Q: What surface does this 63-residue minibinder cover? The target is a PEP motif putative anchor domain protein from an unclassified Nitrosomonas, possibly a single domain of it.

Target: MAAPMQWGNTGHWYEFISTPTSATDAFTFAQASTFDGMHGYLATITSADENWFVSNDIAGGSFAWLGGSDAGAPINQFTWRNGPETGQAFTYTSWWRDDPNNVGGEDYVFTNYQIGLWVDYTDSPFHRGEPIGYVIEYGDTPLPLVPEPETYAMLLAGLGLLSIAAHRRKVTEA

Starting binder: QKEHYTQADLNEVLRQLRVLMKKRAEGGGTDAGLTPEERAEFDRLLALYFAIMADLKAQAAAQ

Modelled complex:
Amino acid sequence: MAAPMQWGNTGHWYEFISTPTSATDAFTFAQASTFDGMHGYLATITSADENWFVSNDIAGGSFAWLGGSDAGAPINQFTWRNGPETGQAFTYTSWWRDDPNNVGGEDYVFTNYQIGLWVDYTDSPFHRGEPIGYVIEYGDTPLPLVPEPETYAMLLAGLGLLSIAAHRRKVTEA
Amino acid sequence: QKEHYTQADLNEVLRQLRVLMKKRAEGGGTDAGLTPEERAEFDRLLALYFAIMADLKAQAAAQ
């Protein structure tokens, strides 16, 4: 297992997990992961250089979930869901051809359908038999969701750190 | 035509793809940001990348 790799001197670190993983599980596992005192999140892409680093240097051209979704929003209105860009609409995109091409049902984004090119897709760990992994980003961000005190008590009392990490913020996200 | 590709071949195709990817991004992040000639070259480079990756994986598996 390779250690996370920093993108230049940005203070943002990235790691590719090659295990076939559904999008919703990938969101959960990335947020539960920690590195160097930071909490993880699925990679959020705001530039062509970041897209190339994530898609080529980190994921090596393999299918990998990114941290965007339009779940719970009007179709094709994607936002970044965790990390410092939480709630921001996509300003940079790298869609394959004219994707997103689906009207409903394909709420998640993976890169490397072709190298560096994104498609929207369903909550599945495979596309036509090819595994979909994910890229975890660790960045200079607001702290991850701060669980309410009741949430900490539940984590301490029984859930453990092995499988559940959906921390909630005390305030609504903007 | 080579029967086996090298890491240098991969690095070169990636360099060329990155140039077109940046131009594509400047034009809005879809194929419409490229001229028809550039789209054809982009498609050729994507196919070449796939062939190189498949060959390099096959070479690694044979070791």

A: It covers a helical stretch bearing the target's D49, W52 and N56, and neighbouring loops around Y92 to R97 and Q114 to L117. All structures and binding changes here are computed, and none is confirmed by measurement.

Q: The best design so far serves as the reference. In the binder's first helix, L14 rests against target W52 and N56, while R18 touches W52 and forms a salt bridge with D49. Does L14K with R18D raise, lower or preserve predicted binding?

A: It lowers it. K14 still meets W52, but D18 puts a negative charge beside D49. Repulsion is a likely cause, though the replacements are not separated.

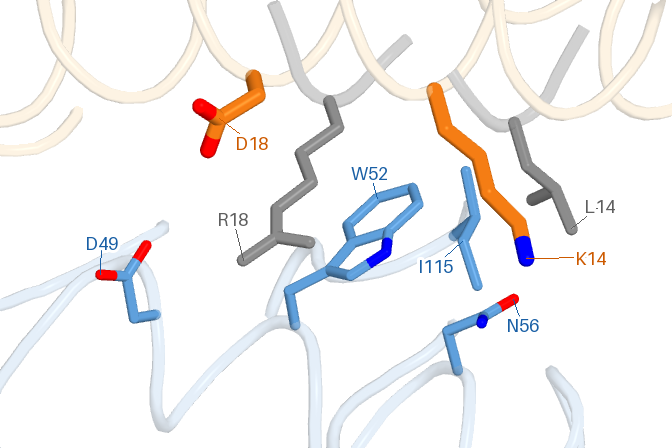
L14K and R18D near target D49, W52 and N56, with old side chains gray, new ones orange and target residues blue. The close-ups each come from a single predicted structure, whose polar contacts are dashed; only those that persist from model to model count as bonds in the text.

Q: Binder loop residue D31 forms a salt bridge with target R97, and F50, in the second helix, has no stable contact. Would D31N with F50A bind any differently?

A: Yes, more strongly in the prediction, and this becomes the reference. N31 only grazes R97 and A50 has no regular partner, so the contacts do not explain the gain.

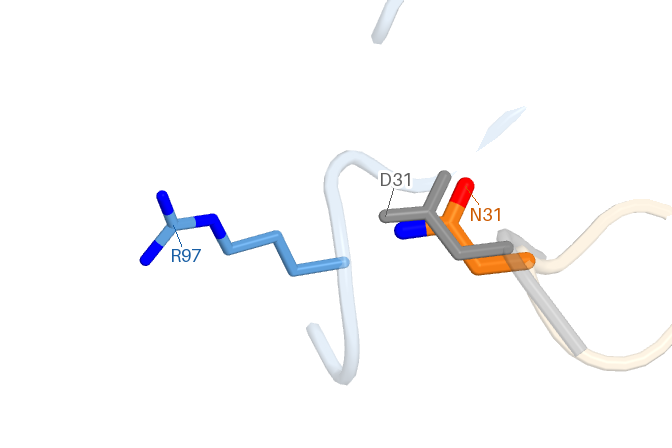
D31N beside target R97.

Q: R24, in the binder's first helix, hydrogen-bonds to the backbone of target W95. Does R24I help or hurt?

A: It is predicted to hurt badly. I24 makes no lasting contact, and binder G29 and L46 lose their hold on target W95 and Q114, respectively. Isoleucine's side chain cannot donate the hydrogen bond, which may anchor this region.

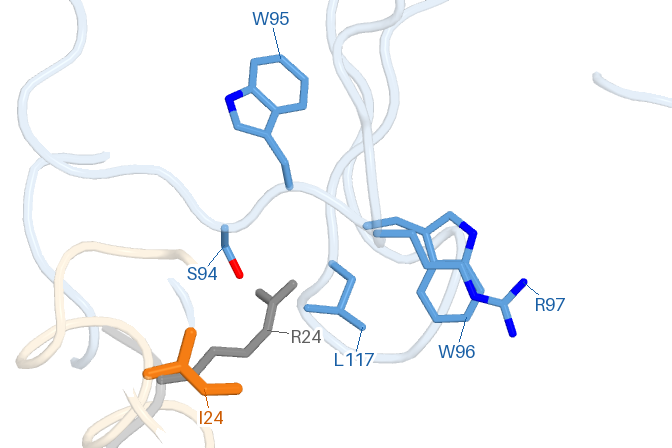
R24I near target S94, W95 and W96.

Q: Binder N11, in the first helix, has no stable contact, and N31 grazes target R97. What does N11K with N31D do to binding?

A: It preserves predicted binding, and the reference stays. K11 finds no partner, while binder D31 and D43 both form salt bridges with R97. Pairing with that arginine apparently adds little.

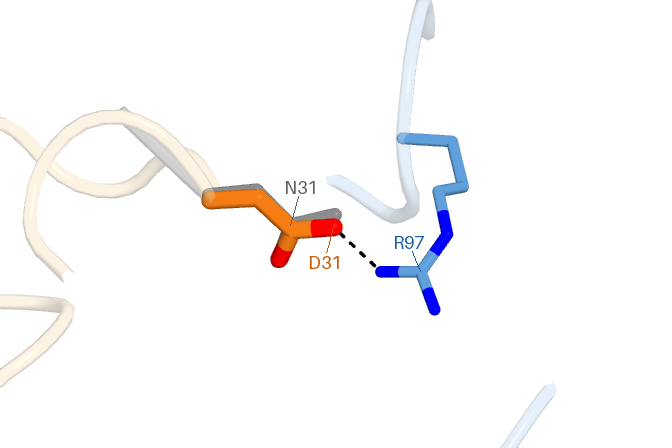
N31D beside target R97.

Q: In the first helix, K22 pairs with target D49 and R24 bonds to target W95. Would K22Q with R24Y change binding?

A: Yes, it is modelled as much weaker. Q22 lies against target A48, while Y24 meets W96 and L117 and bonds to the R97 backbone. Binder G29 and L46 again lose their contacts. The new interactions probably cannot repay the lost polar ones.

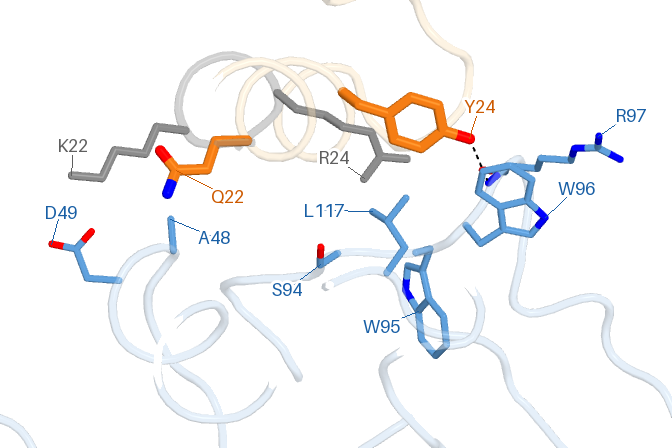
R24Y and K22Q among target A48, D49, W95, W96 and R97.

Q: In the binder's loop, G29 shares a backbone hydrogen bond with target W95, and T35 has no regular partner. Is G29N with T35S helpful or harmful?

A: Harmful, by prediction. N29 bonds to the target's T93 backbone instead and rests against T93 and S94, while S35 stays unengaged. Glycine's flexibility may suit this loop better.

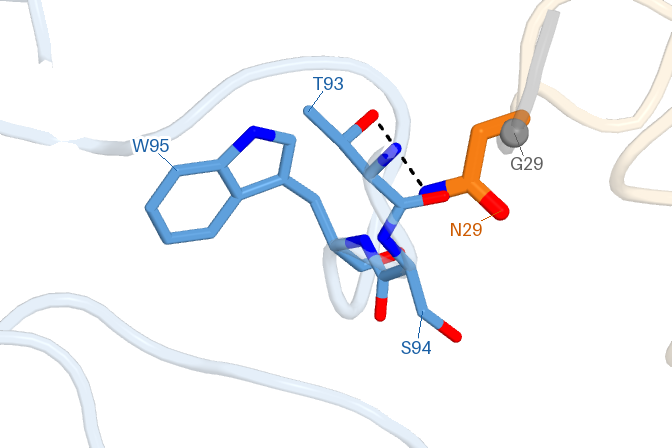
G29N near target T93, S94 and W95.

Q: Binder N31 only brushes target R97. Does N31K raise, lower or preserve binding?

A: It lowers predicted binding. K31 skims target D98, binder A25 leaves target Y92, and the bond from G29 to W95 disappears. A positive charge near R97 may shift the loop.

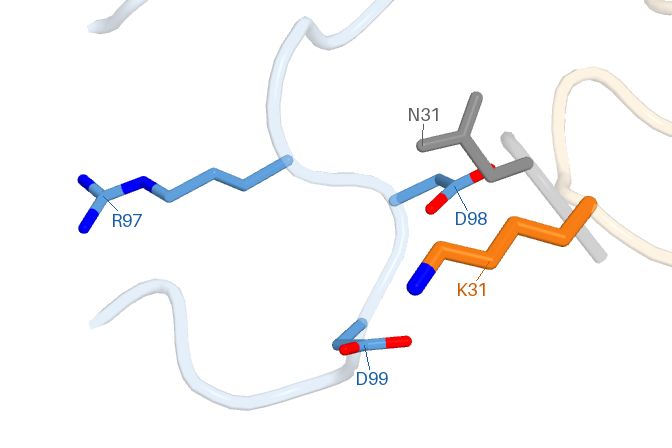
N31K near target R97, D98 and D99.

Q: Binder R24 bonds to target W95, and Y49, in the second helix, leans on target I115. Would R24S with Y49V bind differently?

A: Yes, far more weakly by prediction, with no reliable placement of the binder. Both shorter side chains may fall short of their usual reach, but this round cannot divide the blame.

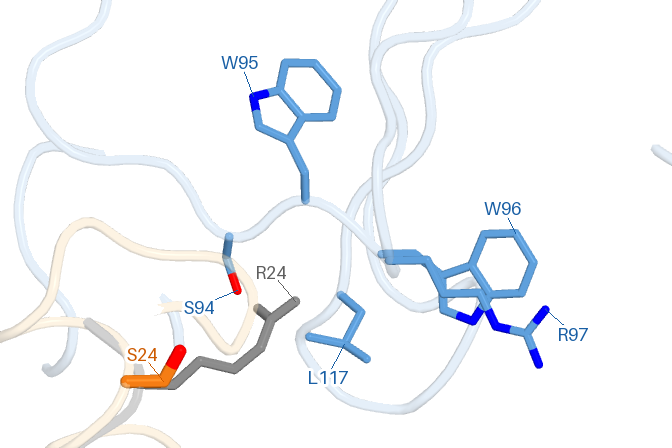
R24S, laid onto the earlier design's pose, near target S94, W95 and W96.

Q: Binder K22 forms a salt bridge with target D49. Does K22R help or hurt?

A: Neither, in the prediction, so the reference keeps K22. R22 retains the bridge, and binder G28 gains a backbone hydrogen bond to target T93. Either positive side chain seems to serve.

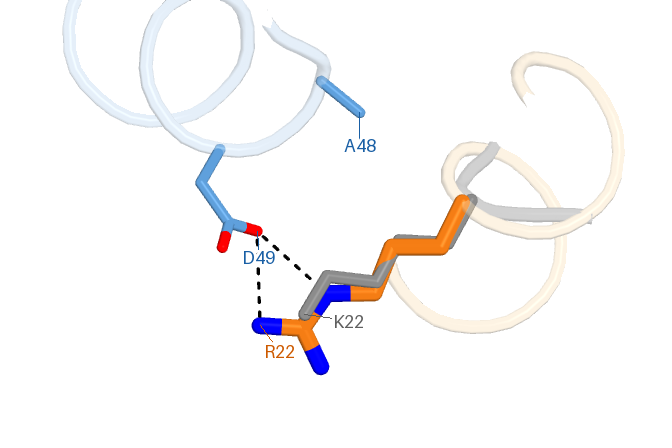
K22R beside target A48 and D49.

Q: L17, in the first helix, lightly touches target W52 and I115, while R39, in the second, has no lasting contact. Where does L17M with R39H take binding?

A: Sharply down, by prediction. No dependable bound arrangement emerges, and the sparse original contacts do not explain why.

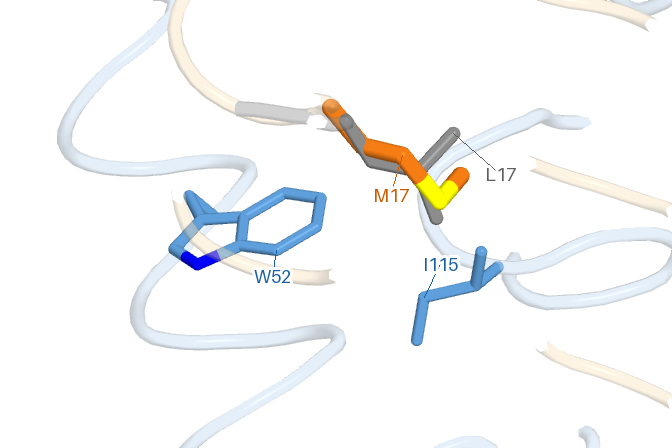
L17M near target W52 and I115.

Q: Would Y49V alone, where the binder leans on target I115, make a difference?

A: Yes, computed binding is much weaker. V49 still meets I115 and binder L46 gains target L117, but binder L14 loses target N56. Valine may be too small to fill the space as tyrosine's ring does.

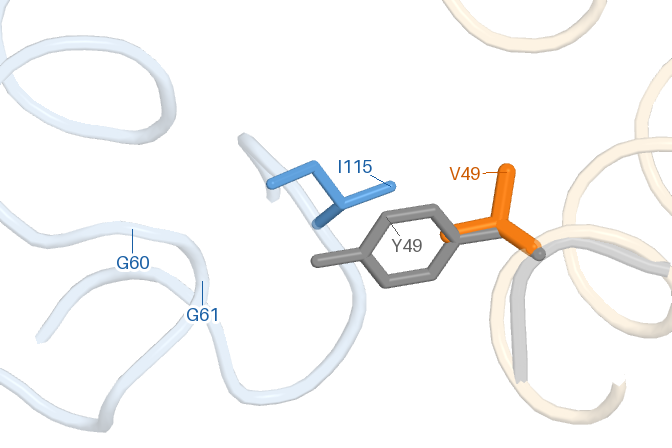
Y49V near target G60, G61 and I115.

Q: Binder R18 pairs with target D49 and lies against W52. Does R18L help or hurt?

A: It is predicted to hurt greatly, leaving the binder's position uncertain. Leucine offers a nonpolar surface for W52 but no charge for D49, which probably matters here.

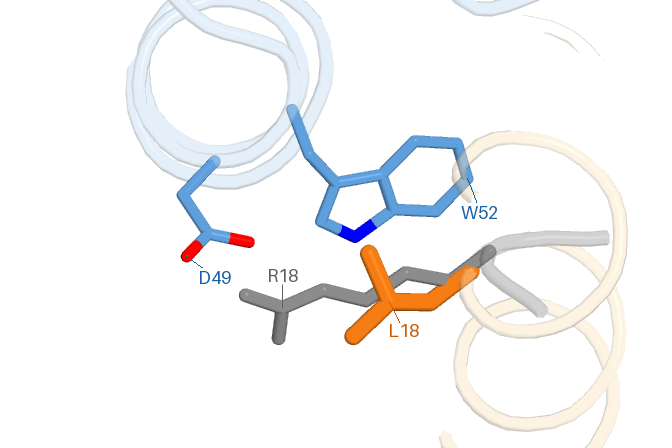
R18L beside target D49 and W52.

Q: Binder loop residues T30 and N31 both graze target R97. Does T30Y with N31W raise, lower or preserve binding?

A: It lowers modelled binding. Y30 settles against R97 and W31 brushes target D98. Binder G29 loses its bond to W95, and L46 moves from target Q114 to L117. The bulky rings may displace the loop.

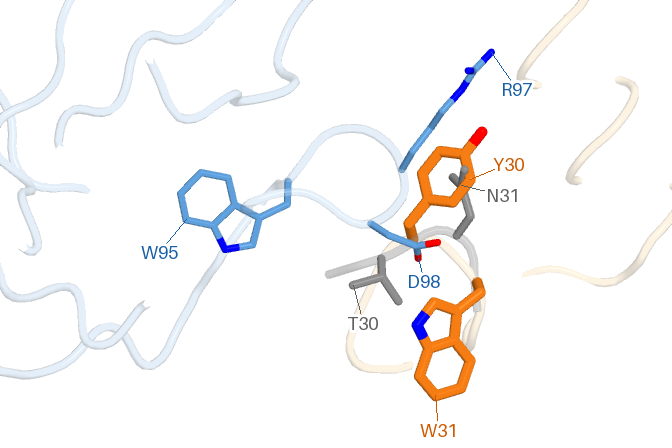
T30Y and N31W near target W95, R97 and D98.

Q: Binder L14 covers target W52 and N56, and F42, in the second helix, meets target L117. Would L14A with F42L bind any differently?

A: Yes, more weakly by prediction. A14 hardly reaches its partners, L42 loses L117, and the G29 bond goes. Binder L17 gains W52 and Y49 bonds to N56, apparently without making up for the lost nonpolar bulk.

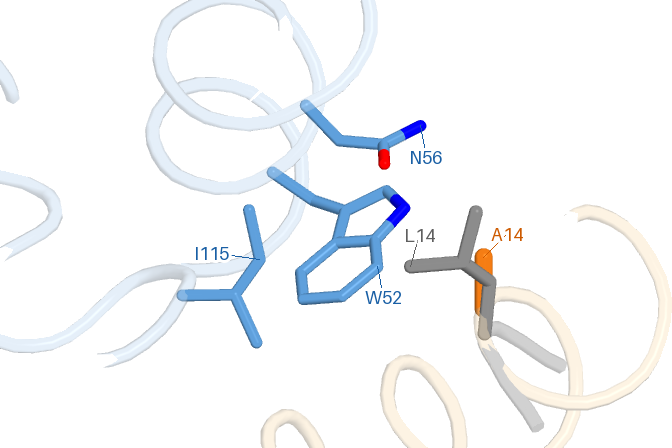
L14A near target W52, N56 and I115.

Q: Does R18V, at the binder arginine that engages target D49 and W52, help or hurt?

A: It hurts predicted binding severely, and no trustworthy complex results. As with leucine, the missing salt bridge is a likely cause. Charge alone does not explain why the round containing R18D suffers less.

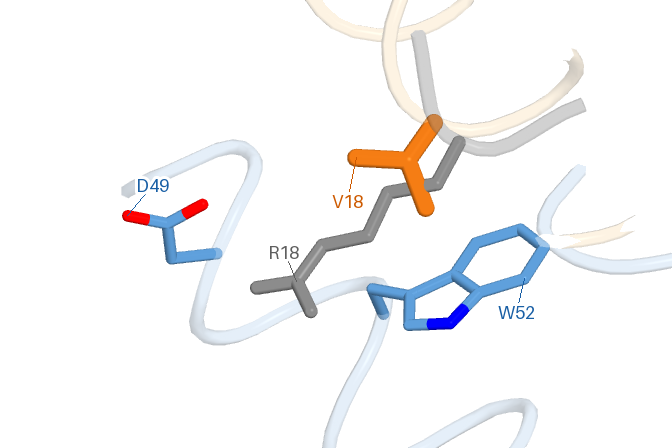
R18V beside target D49 and W52.

Q: A25, in the first helix, sits against target Y92, and binder loop residue G28 skims target T93. What does A25K with G28D do to binding?

A: It lowers it greatly in the prediction, and the binder has no clear placement. Larger, charged side chains may not fit so close to the target loop, though either replacement could be responsible.

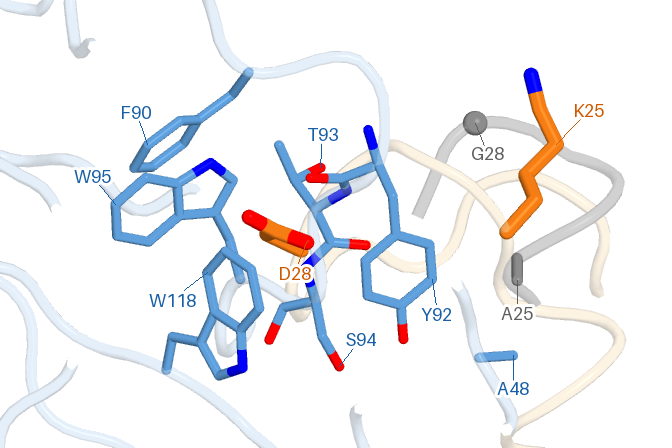
A25K and G28D, laid onto the earlier design's pose, near target Y92, T93 and W95.

Q: M21, in the first helix, nestles against target W52, G116 and L117. Would M21H bind differently?

A: Yes, more strongly by prediction, and it becomes the reference. H21 keeps those contacts and hydrogen-bonds to the target's I115 backbone, while binder L17 closes onto W52. A ring that both fills the site and bonds probably explains the gain. The G29 bond to W95 is lost, so it appears dispensable.

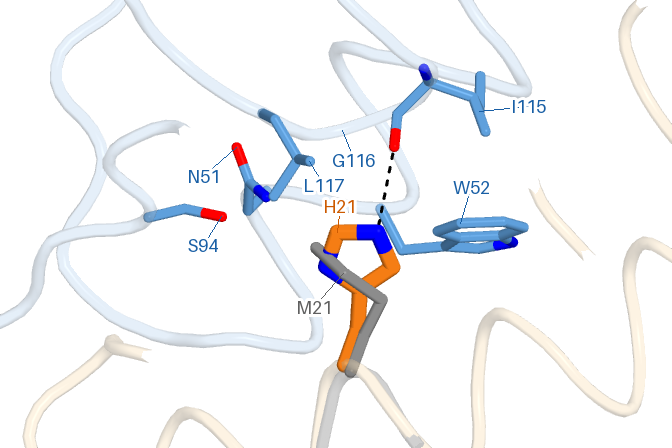
M21H among target W52, I115, G116 and L117.

Q: Binder L14 touches target W52 and N56, and K22 pairs with target D49. Does L14F with K22G help or hurt?

A: It is expected to hurt greatly, and the binder cannot be placed with confidence. Phenylalanine may crowd W52, while glycine removes a charge and could loosen the helix.

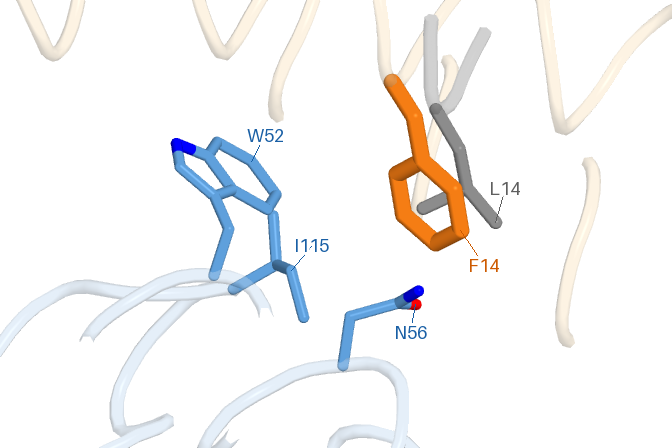
L14F near target W52, N56 and I115.

Q: L46, in the second helix, rests on target Q114. Does L46A raise, lower or preserve binding?

A: It lowers predicted binding. A46 still touches Q114, but binder H21 trades its I115 bond and L117 contact for target N51, and L17 shifts from W52 to I115. Leucine's bulk may keep the helices seated.

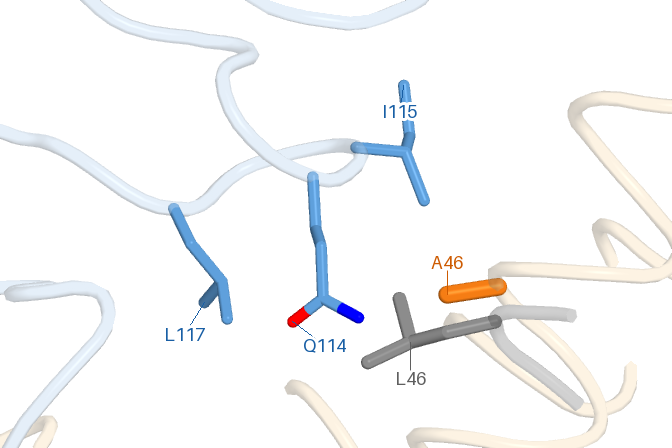
L46A near target Q114, I115 and L117.

Q: Which design is best overall?

A: The one carrying D31N, F50A and M21H. Its predicted binding is far better than the starting binder's, and its interface is modelled with confidence.

Final binder: QKEHYTQADLNEVLRQLRVLHKKRAEGGGTNAGLTPEERAEFDRLLALYAAIMADLKAQAAAQ

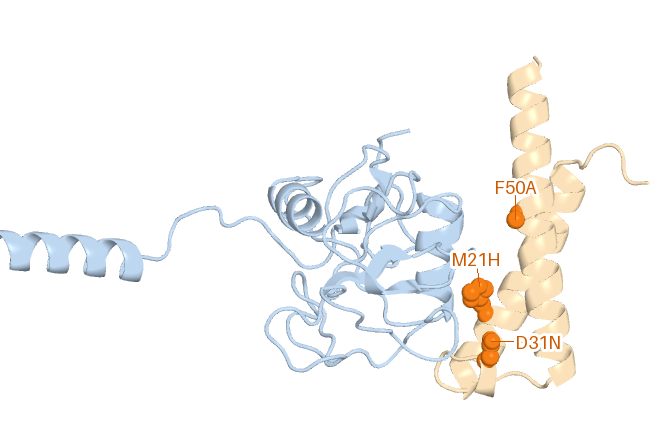
The final complex, with the target pale blue, the binder pale orange and the side chains from M21H, D31N and F50A as orange spheres.

Q: What does this target want from a binder?

A: The predictions favor positive side chains facing target D49, with arginine at binder position 18 and lysine or arginine at 22. They also favor hydrogen bonds to the target's backbone, from H21 to I115 and from R24 to W95. Around these, binder L14 and L17 cover W52, a small A25 meets Y92, and bulky F42, L46 and Y49 line the target's Q114 to L117 loop, though the evidence for 14, 17, 25 and 42 comes only from paired replacements.

They argue against giving up the arginines at 18 and 24, shrinking 46 or 49, or placing lysine at 31 or large rings at 30 and 31. Extra salt bridges to target R97 bring no evident predicted gain.